User: The target is the FCP1 homology domain of Neurospora crassa Tim50, a mitochondrial import translocase subunit. How does this 92-residue minibinder sit on it?

Target: SFERPYTLCISLEDMLVHSEWTRDHGWRLAKRPGVDYFLRYLSQYYEIVLFTSVPFANAEPIVRKMDPYRFIMWPLFREATKYKDGEIVKDLSYLNRDLSKVIIIDTDPKHVRAQPENAIVLPKWKGDPKDTELVSLVPFLEFI

Starting design: ESEAFFERYEDKYRSGRRFTLGELRDIIDRAIETARRLMGDAKEFETFANQVRVFVNLVVKRLPPGSGERREAERLLAEFRRRLEELRRARQ

Co-folded model of the target and the binder:
Amino acid sequence: SFERPYTLCISLEDMLVHSEWTRDHGWRLAKRPGVDYFLRYLSQYYEIVLFTSVPFANAEPIVRKMDPYRFIMWPLFREATKYKDGEIVKDLSYLNRDLSKVIIIDTDPKHVRAQPENAIVLPKWKGDPKDTELVSLVPFLEFI
Amino acid sequence: ESEAFFERYEDKYRSGRRFTLGELRDIIDRAIETARRLMGDAKEFETFANQVRVFVNLVVKRLPPGSGERREAERLLAEFRRRLEELRRARQ
């Protein structure tokens, strides 16, 4: 059928990657299991937008390393977030898109409180190499 | 359970057509029934509850903004969220 592209917004830290300072090895960056498959496969169905509260200077090198094939079409950094009631908010109205075709995935319900109905909130990923959460989302996101 | 739920609405949803208020009520009732059957597995319940809440929201948002039909659908969505939360609490 004829359809307009859907938009998938997704956060970065503790969703697609996890970074930790270690005493012995400095900063270590881990990619969440399945992230390469997740991005490559879903880029066929969605305009993928990174929507992160991390500032551009810190996030951009991570994104270049994590997504070398540039499946993420539009990265949005801290500078695209709004500040309301002492907390950041990722306001989807900023995207200028039909909200009947937008999903946002994040780890903090406060960040997505502008359109909570559009949000899937998942626990932070802290580096568990056996995690299957991204792969588990694919059937639903493909359905949409 | 979850796959069967979404499969039921796949053709109409993917065609881009709007759902009627009657169809929305049916979707919500079936969603609660499916969620209730999943209450024995916290992970499956939470996964389905999150997914179906977003799905119902997208169905509601196809209705014209500002219409009486849209306003009623939004009330149904709010009630649906409360019913899901009741089930979540009952699991504990």

Expert: Binder helix 3 runs across the site, resting Val54 and Leu58 against target Ile103 and nearby residues. Helix 1 covers target Phe140, Phe143 and Ile144, while helix 4 meets target Glu117. All structures and binding effects here are computed, with none tested experimentally. Each trial mutates the incumbent, the best binder so far.

User: Would you expect Phe6Ile/Asn57Asp to help the binder engage?

Expert: No, it is predicted to hinder engagement greatly. Binder Phe6 lies against target Phe140 and Phe143, and binder Asn57 hydrogen-bonds to target Glu117 and Asn118. The mutant cannot be placed reliably. An acid beside that glutamate may be repelled, but neither mutation is tested alone.

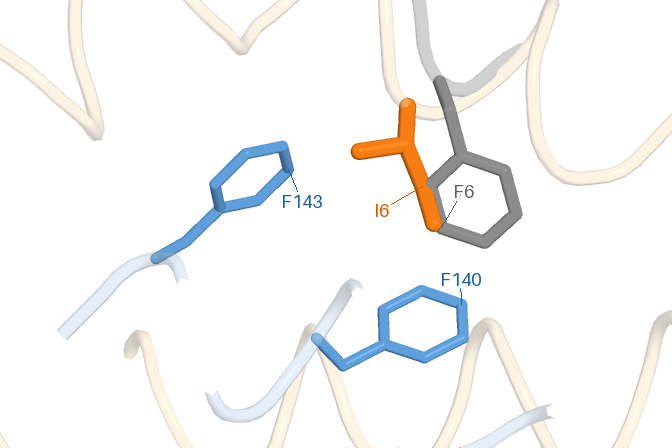
Phe6Ile near target Phe140 and Phe143, with the old binder overlaid on the new pose, the old side chain gray, the new orange and target residues blue. Only one of the repeated predictions is pictured each time, with dashes for its possible hydrogen bonds; only those that persist from model to model count as bonds in the text.

User: Should Asn50Gln be considered a gain-of-binding variant?

Expert: Yes, it gains predicted binding and becomes the incumbent. On helix 3, Asn50 only grazes target Ile120 and Val121. Glutamine packs against both and hydrogen-bonds to the Val121 backbone. Its extra methylene probably brings the amide within reach of this strand.

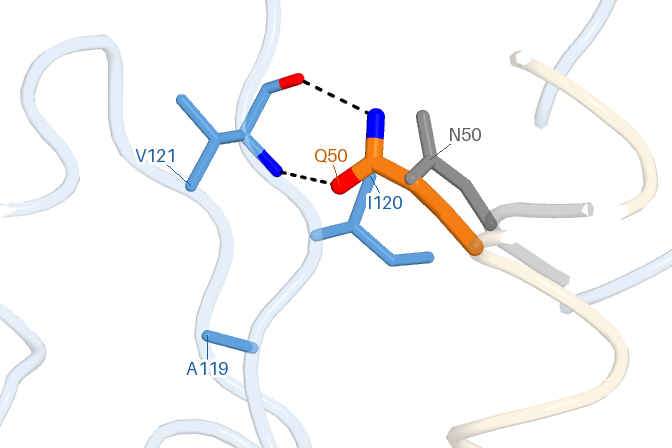
Asn50Gln beside target Ala119, Ile120 and Val121.

User: Would Gln50Tyr/Arg81Lys disrupt binding?

Expert: Yes, modelled binding weakens. Tyrosine loses the backbone bond to target Val121 and scarcely contacts it, whereas lysine on helix 4 keeps the salt bridge to target Glu117. That suggests position 50 is responsible, though binder Lys43 also loses its bridge to target Glu133.

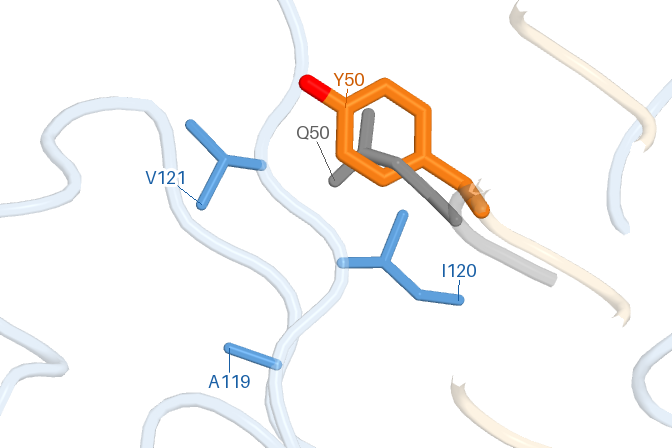
Gln50Tyr beside target Ala119, Ile120 and Val121.

User: What is the expected effect of Gln51Val?

Expert: It is expected to diminish binding. Either residue on helix 3 touches target Phe140, but contacts shift elsewhere. Binder Lys43 trades its salt bridge for hydrogen bonds, Asn57 releases target Asn118, and Leu58 leaves target Ile103. The beta-branched valine may alter how the helix sits.

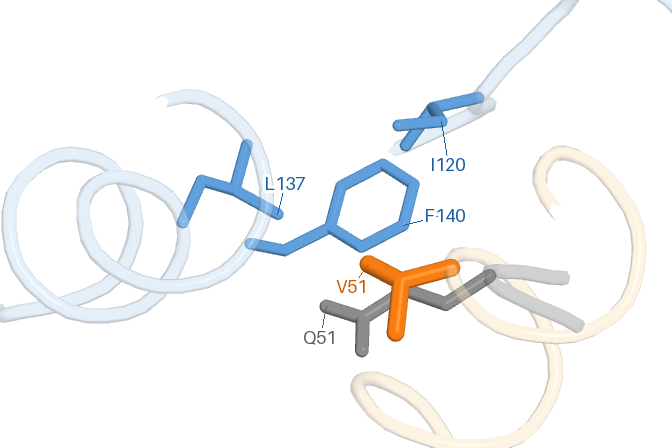
Gln51Val with target Ile120, Leu137 and Phe140.

User: Does Tyr13Phe/Leu58Phe improve or worsen binding?

Expert: Neither; the prediction is about neutral, so the incumbent stays. On helix 1, Phe13 still packs against target Phe143 and Ile144 but cannot hydrogen-bond to target Tyr6. Binder Phe58 adds contact with that tyrosine, while binder Asn57 loses both hydrogen bonds. Gains and losses may cancel.

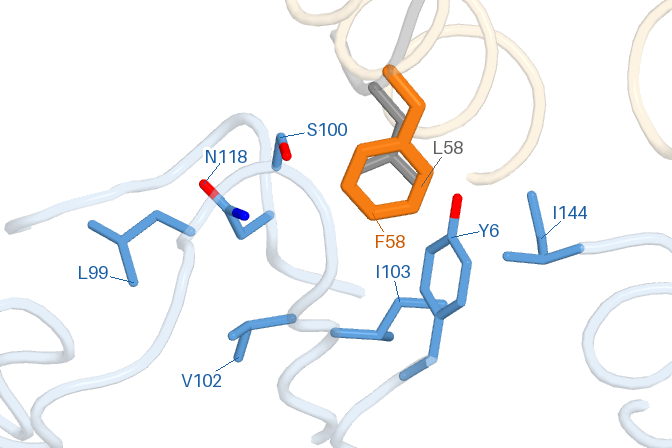
Leu58Phe among target Tyr6, Ser100, Ile103 and Ile144.

User: Is binding lost with Glu10Arg/Tyr13Phe/Gln50Arg?

Expert: Yes, predicted binding declines sharply. Position 10 on helix 1 still touches target Phe143, and Phe13 drops the bond to target Tyr6. Arg50 keeps the backbone bond but shifts its packing from target Ile120 and Val121 to Leu122. Arginine may be too long there, although this trial cannot separate the three mutations.

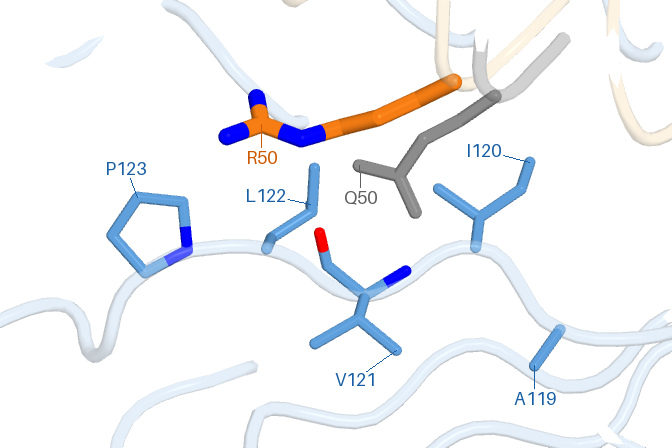
Gln50Arg along target Ile120, Val121 and Leu122.

User: Would you expect Glu1Asp/Glu10Arg/Gln51Glu to help?

Expert: No, it is predicted to hinder engagement. Position 1, in a loop, makes no lasting contact, and positions 10 and 51 stay against target Phe143 and Phe140 respectively. Binder Asn57 loses its bond to target Asn118, and some helix 3 packing goes too, but the contacts reveal no clear cause.

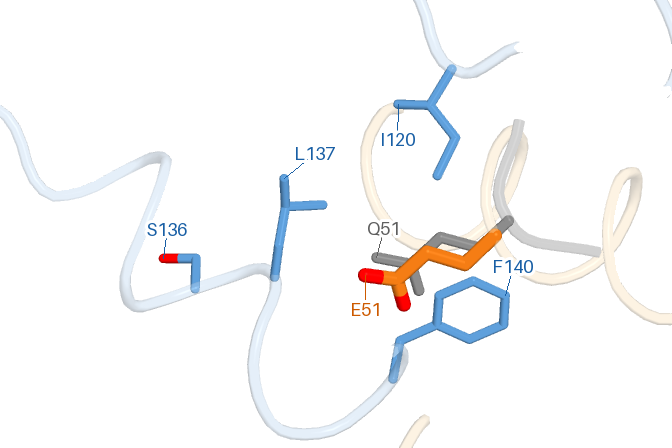
Gln51Glu with target Ile120, Ser136, Leu137 and Phe140.

User: Does Arg53Lys/Arg81Met count as a gain-of-binding variant?

Expert: Yes, it gains computed binding, and both mutations join Gln50 in the incumbent. Lys53 on helix 3 preserves the bonds to the backbone of target Pro116 and Ala119 and adds packing against Glu117. Met81 gives up the salt bridge to target Glu117 but lies against both it and Pro116, while binder Lys61 takes over the bridge. Methionine's flexible, nonpolar chain plausibly suits the proline ring, though neither mutation is isolated.

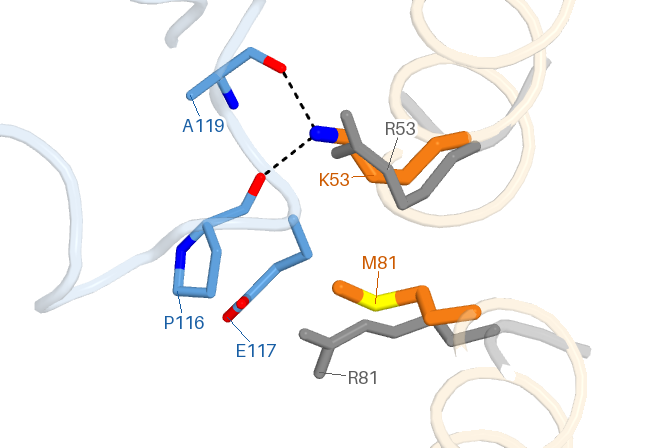
Arg53Lys/Arg81Met around target Pro116, Glu117 and Ala119.

User: Would Glu10Arg/Gln51Tyr/Val52Ala disrupt binding?

Expert: No, it slightly enhances predicted binding, and all three are carried forward. Where Gln51 meets only target Phe140, tyrosine also reaches Ile120 and Leu137. Arg10 stays on target Phe143, and position 52 has no stable contact before or after. A ring covering that hydrophobic patch is a plausible explanation, but the gain belongs to the set.

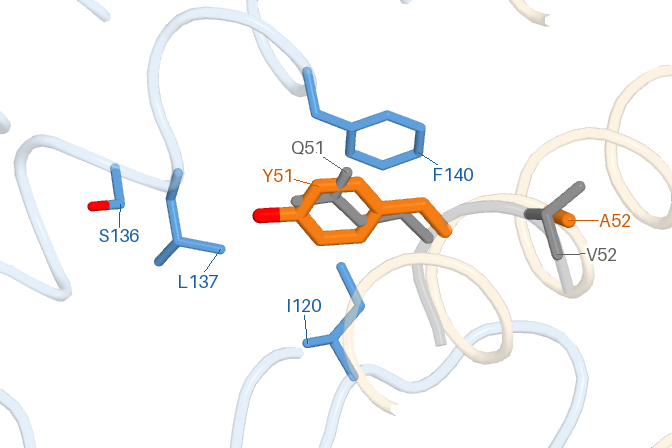
Gln51Tyr/Val52Ala near target Ile120, Ser136, Leu137 and Phe140.

User: What effect is expected from Phe55Ser?

Expert: It is expected to diminish binding greatly. Phe55 on helix 3 rests against target Phe143, while serine merely brushes target Ile144. Binder Phe6 also loses both its aromatic partners, suggesting that the large ring at 55 helps hold helix 1 in position.

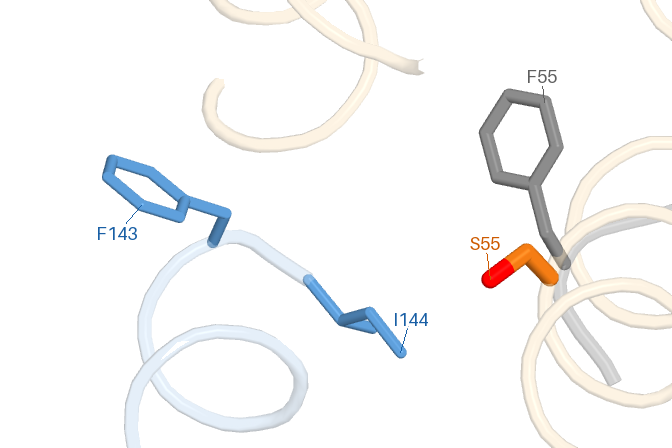
Phe55Ser beside target Phe143 and Ile144.

User: Can you tell me whether Arg10Leu/Tyr13Leu/Asn57Ser improves or worsens binding?

Expert: It worsens modelled binding. Both leucines keep contact with target Phe143, but position 13 loses target Tyr6 and Ile144. Ser57 holds the backbone of target Glu117 without bonding to Asn118, and binder Arg14 loses its backbone bonds to target Glu142 and Phe143. The shorter side chains may leave too sparse a polar network.

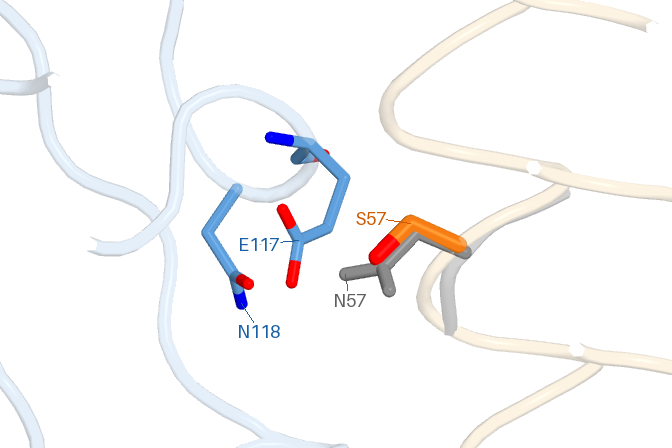
Asn57Ser beside target Glu117 and Asn118.

User: Is binding lost with Leu58Lys?

Expert: No, it is predicted to be preserved, and the incumbent stays. Lysine retains packing against target Ile103 and Ile144 and hydrogen-bonds to the backbone of target Ser100, a residue leucine simply touches. Its long aliphatic stem probably stands in for leucine.

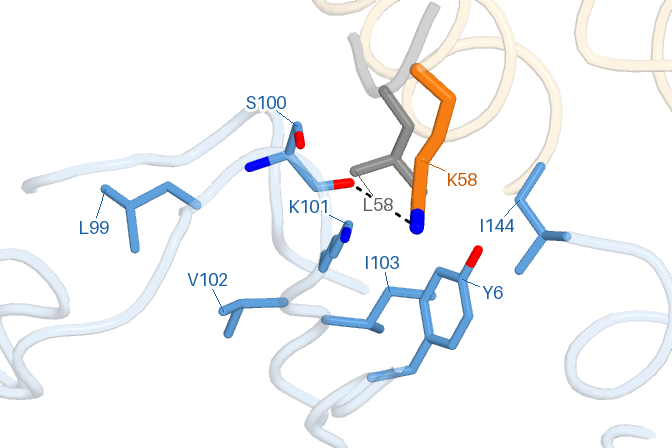
Leu58Lys among target Ser100, Ile103 and Ile144.

User: Would Tyr13Asn/Lys61Trp help the binder engage?

Expert: No, it is expected to hinder engagement severely. Asn13 bonds to the backbone of target Phe143 but loses Tyr6 and Ile144. On helix 3, Trp61 keeps only target Ser100, giving up Leu99 and the Glu117 salt bridge. Losing a ring at one site and a charge at the other could both matter.

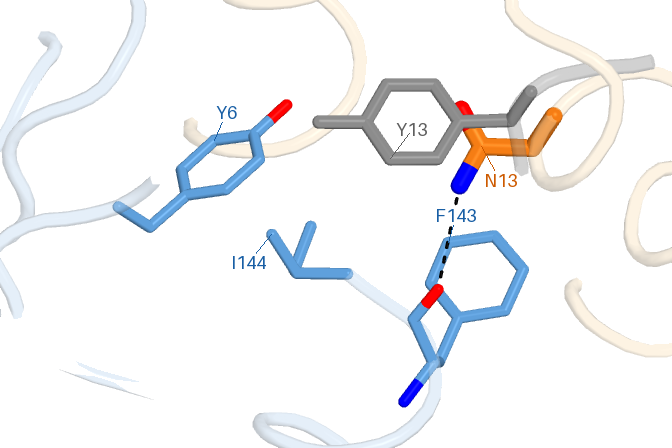
Tyr13Asn with target Tyr6, Phe143 and Ile144.

User: Should Phe6Trp/Asn57Leu be considered a gain-of-binding variant?

Expert: No, it shows a large predicted loss. Trp6 keeps target Phe140 and Phe143 as partners. Leu57 touches target Glu117 and Asn118, but its side chain cannot make asparagine's hydrogen bonds. Covering polar groups without satisfying them is probably costly, though tryptophan's bulk may contribute.

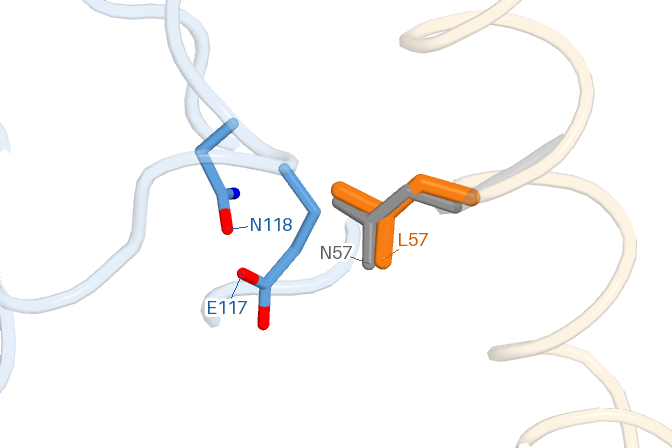
Asn57Leu beside target Glu117 and Asn118.

User: Would Ile28Met/Tyr51Gln/Lys53Arg disrupt binding?

Expert: No, computed binding looks undisturbed, and the incumbent is kept. Position 28 on helix 2 has no persistent target contact. Gln51 gives up target Ile120 and Leu137, while Arg53 matches lysine's contacts. Restoring these two starting residues seems to cost little in this combination.

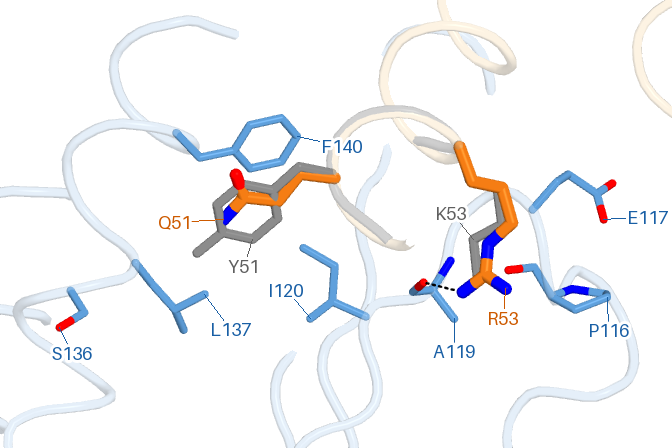
Tyr51Gln/Lys53Arg with target Pro116, Glu117, Ile120, Leu137 and Phe140.

User: What is the expected effect of Tyr13Phe/Tyr51Gln/Lys53Arg?

Expert: It is expected to diminish binding. Positions 51 and 53 behave as in the previous trial, but now the bond to target Tyr6 is gone, and binder Met81 leaves target Glu117 as well as Pro116. Small losses may be accumulating.

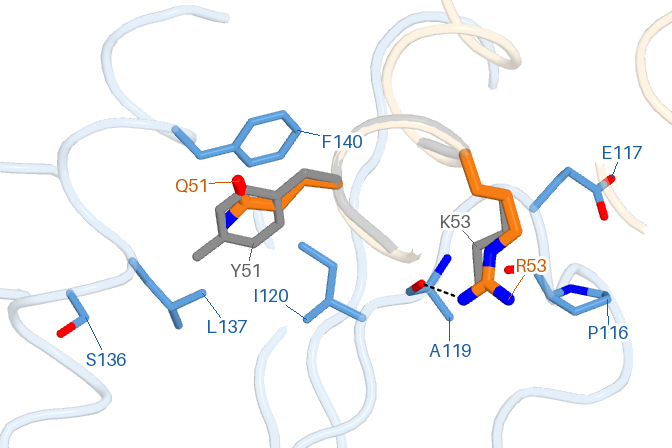
Tyr51Gln/Lys53Arg near target Pro116, Glu117, Ala119, Ile120 and Phe140.

User: Does Lys53Tyr improve or worsen binding?

Expert: It worsens predicted binding. Tyrosine still touches target Glu117 but loses the backbone bonds to Pro116 and Ala119, and binder Gln50 loses its strand packing. A flexible, positive side chain probably suits those backbone carbonyls better than a rigid ring.

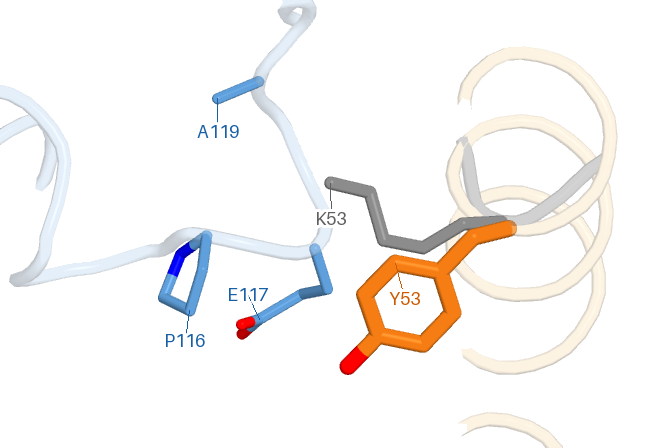
Lys53Tyr beside target Pro116, Glu117 and Ala119.

User: Is binding lost with Gln50Phe/Lys61Thr?

Expert: Yes, modelled binding declines steeply. No dependable pose emerges, so the new contacts are unknown. Chemically, phenylalanine cannot replace glutamine's hydrogen bond to target Val121, and threonine cannot form lysine's salt bridge with target Glu117. Either could contribute.

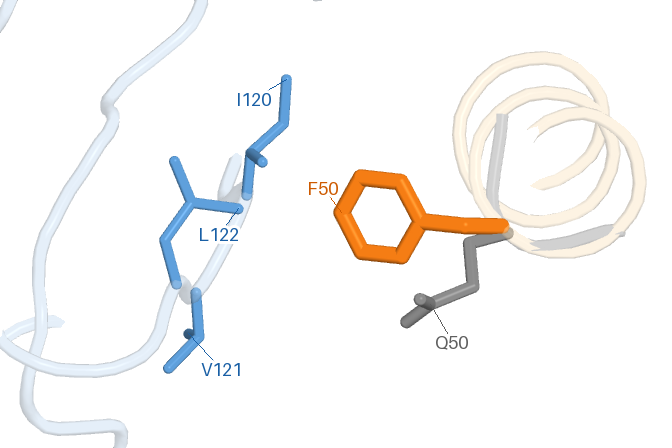
Gln50Phe near target Ile120, Val121 and Leu122, with the old binder overlaid on the new pose.

User: Would you expect Tyr13Phe alone to help?

Expert: No, predicted engagement seems unaffected, and Tyr13 stays. The ring remains against target Phe143 and Ile144. The bond to target Tyr6 disappears, while binder Leu58 gains contact with that residue. The hydroxyl appears dispensable by itself, so the earlier losses involving Tyr13Phe probably depend on the accompanying mutations.

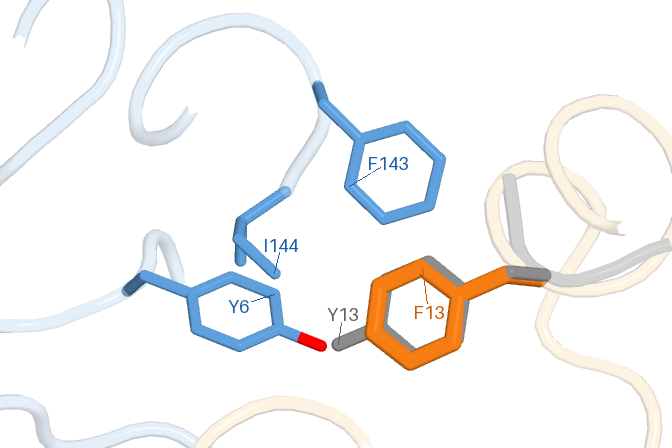
Tyr13Phe with target Tyr6, Phe143 and Ile144.

User: Which design is best overall?

Expert: The incumbent carrying Glu10Arg/Asn50Gln/Gln51Tyr/Val52Ala/Arg53Lys/Arg81Met. It is predicted to bind far better than the start, with a confidently modelled interface.

Final design: ESEAFFERYRDKYRSGRRFTLGELRDIIDRAIETARRLMGDAKEFETFAQYAKVFVNLVVKRLPPGSGERREAERLLAEFMRRLEELRRARQ

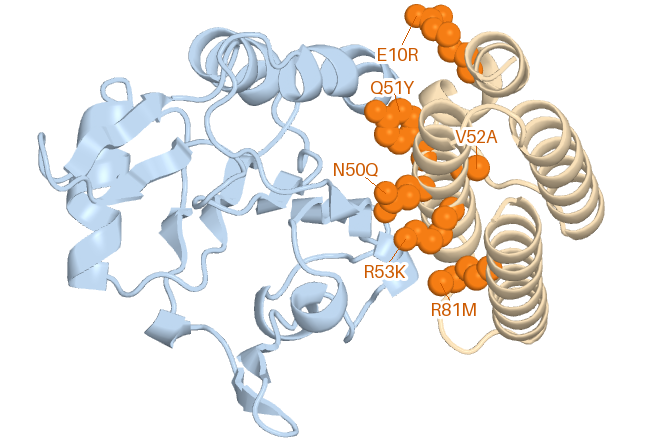
The whole final complex, with the target pale blue, the binder pale orange and side chains that differ from the start as orange spheres.

User: What does this target want from a binder?

Expert: The predictions favor a helix 3 that hydrogen-bonds to the target's backbone. The clearest gain is glutamine at 50, reaching target Val121. Lysine or arginine at 53 serves target Pro116 and Ala119, and asparagine at 57 links target Glu117 and Asn118. Binder Lys61 and Met81 add a salt bridge and packing around that glutamate, though positions 57, 61 and 81 are only changed alongside others.

They also favor covering the target's hydrophobic surface. Binder Phe55, Phe6 and an aromatic ring at 13 surround target Phe143, and tyrosine at 51 may add a little beside target Phe140. Binder position 58 is more forgiving, accepting lysine as well as leucine.

The predictions argue against serine at 55, valine at 51 and tyrosine at 53. With less certainty, because the evidence comes from combined mutations, they also disfavor aromatics or arginine at 50, nonaromatic residues at 13, and replacing binder Asn57 or Lys61.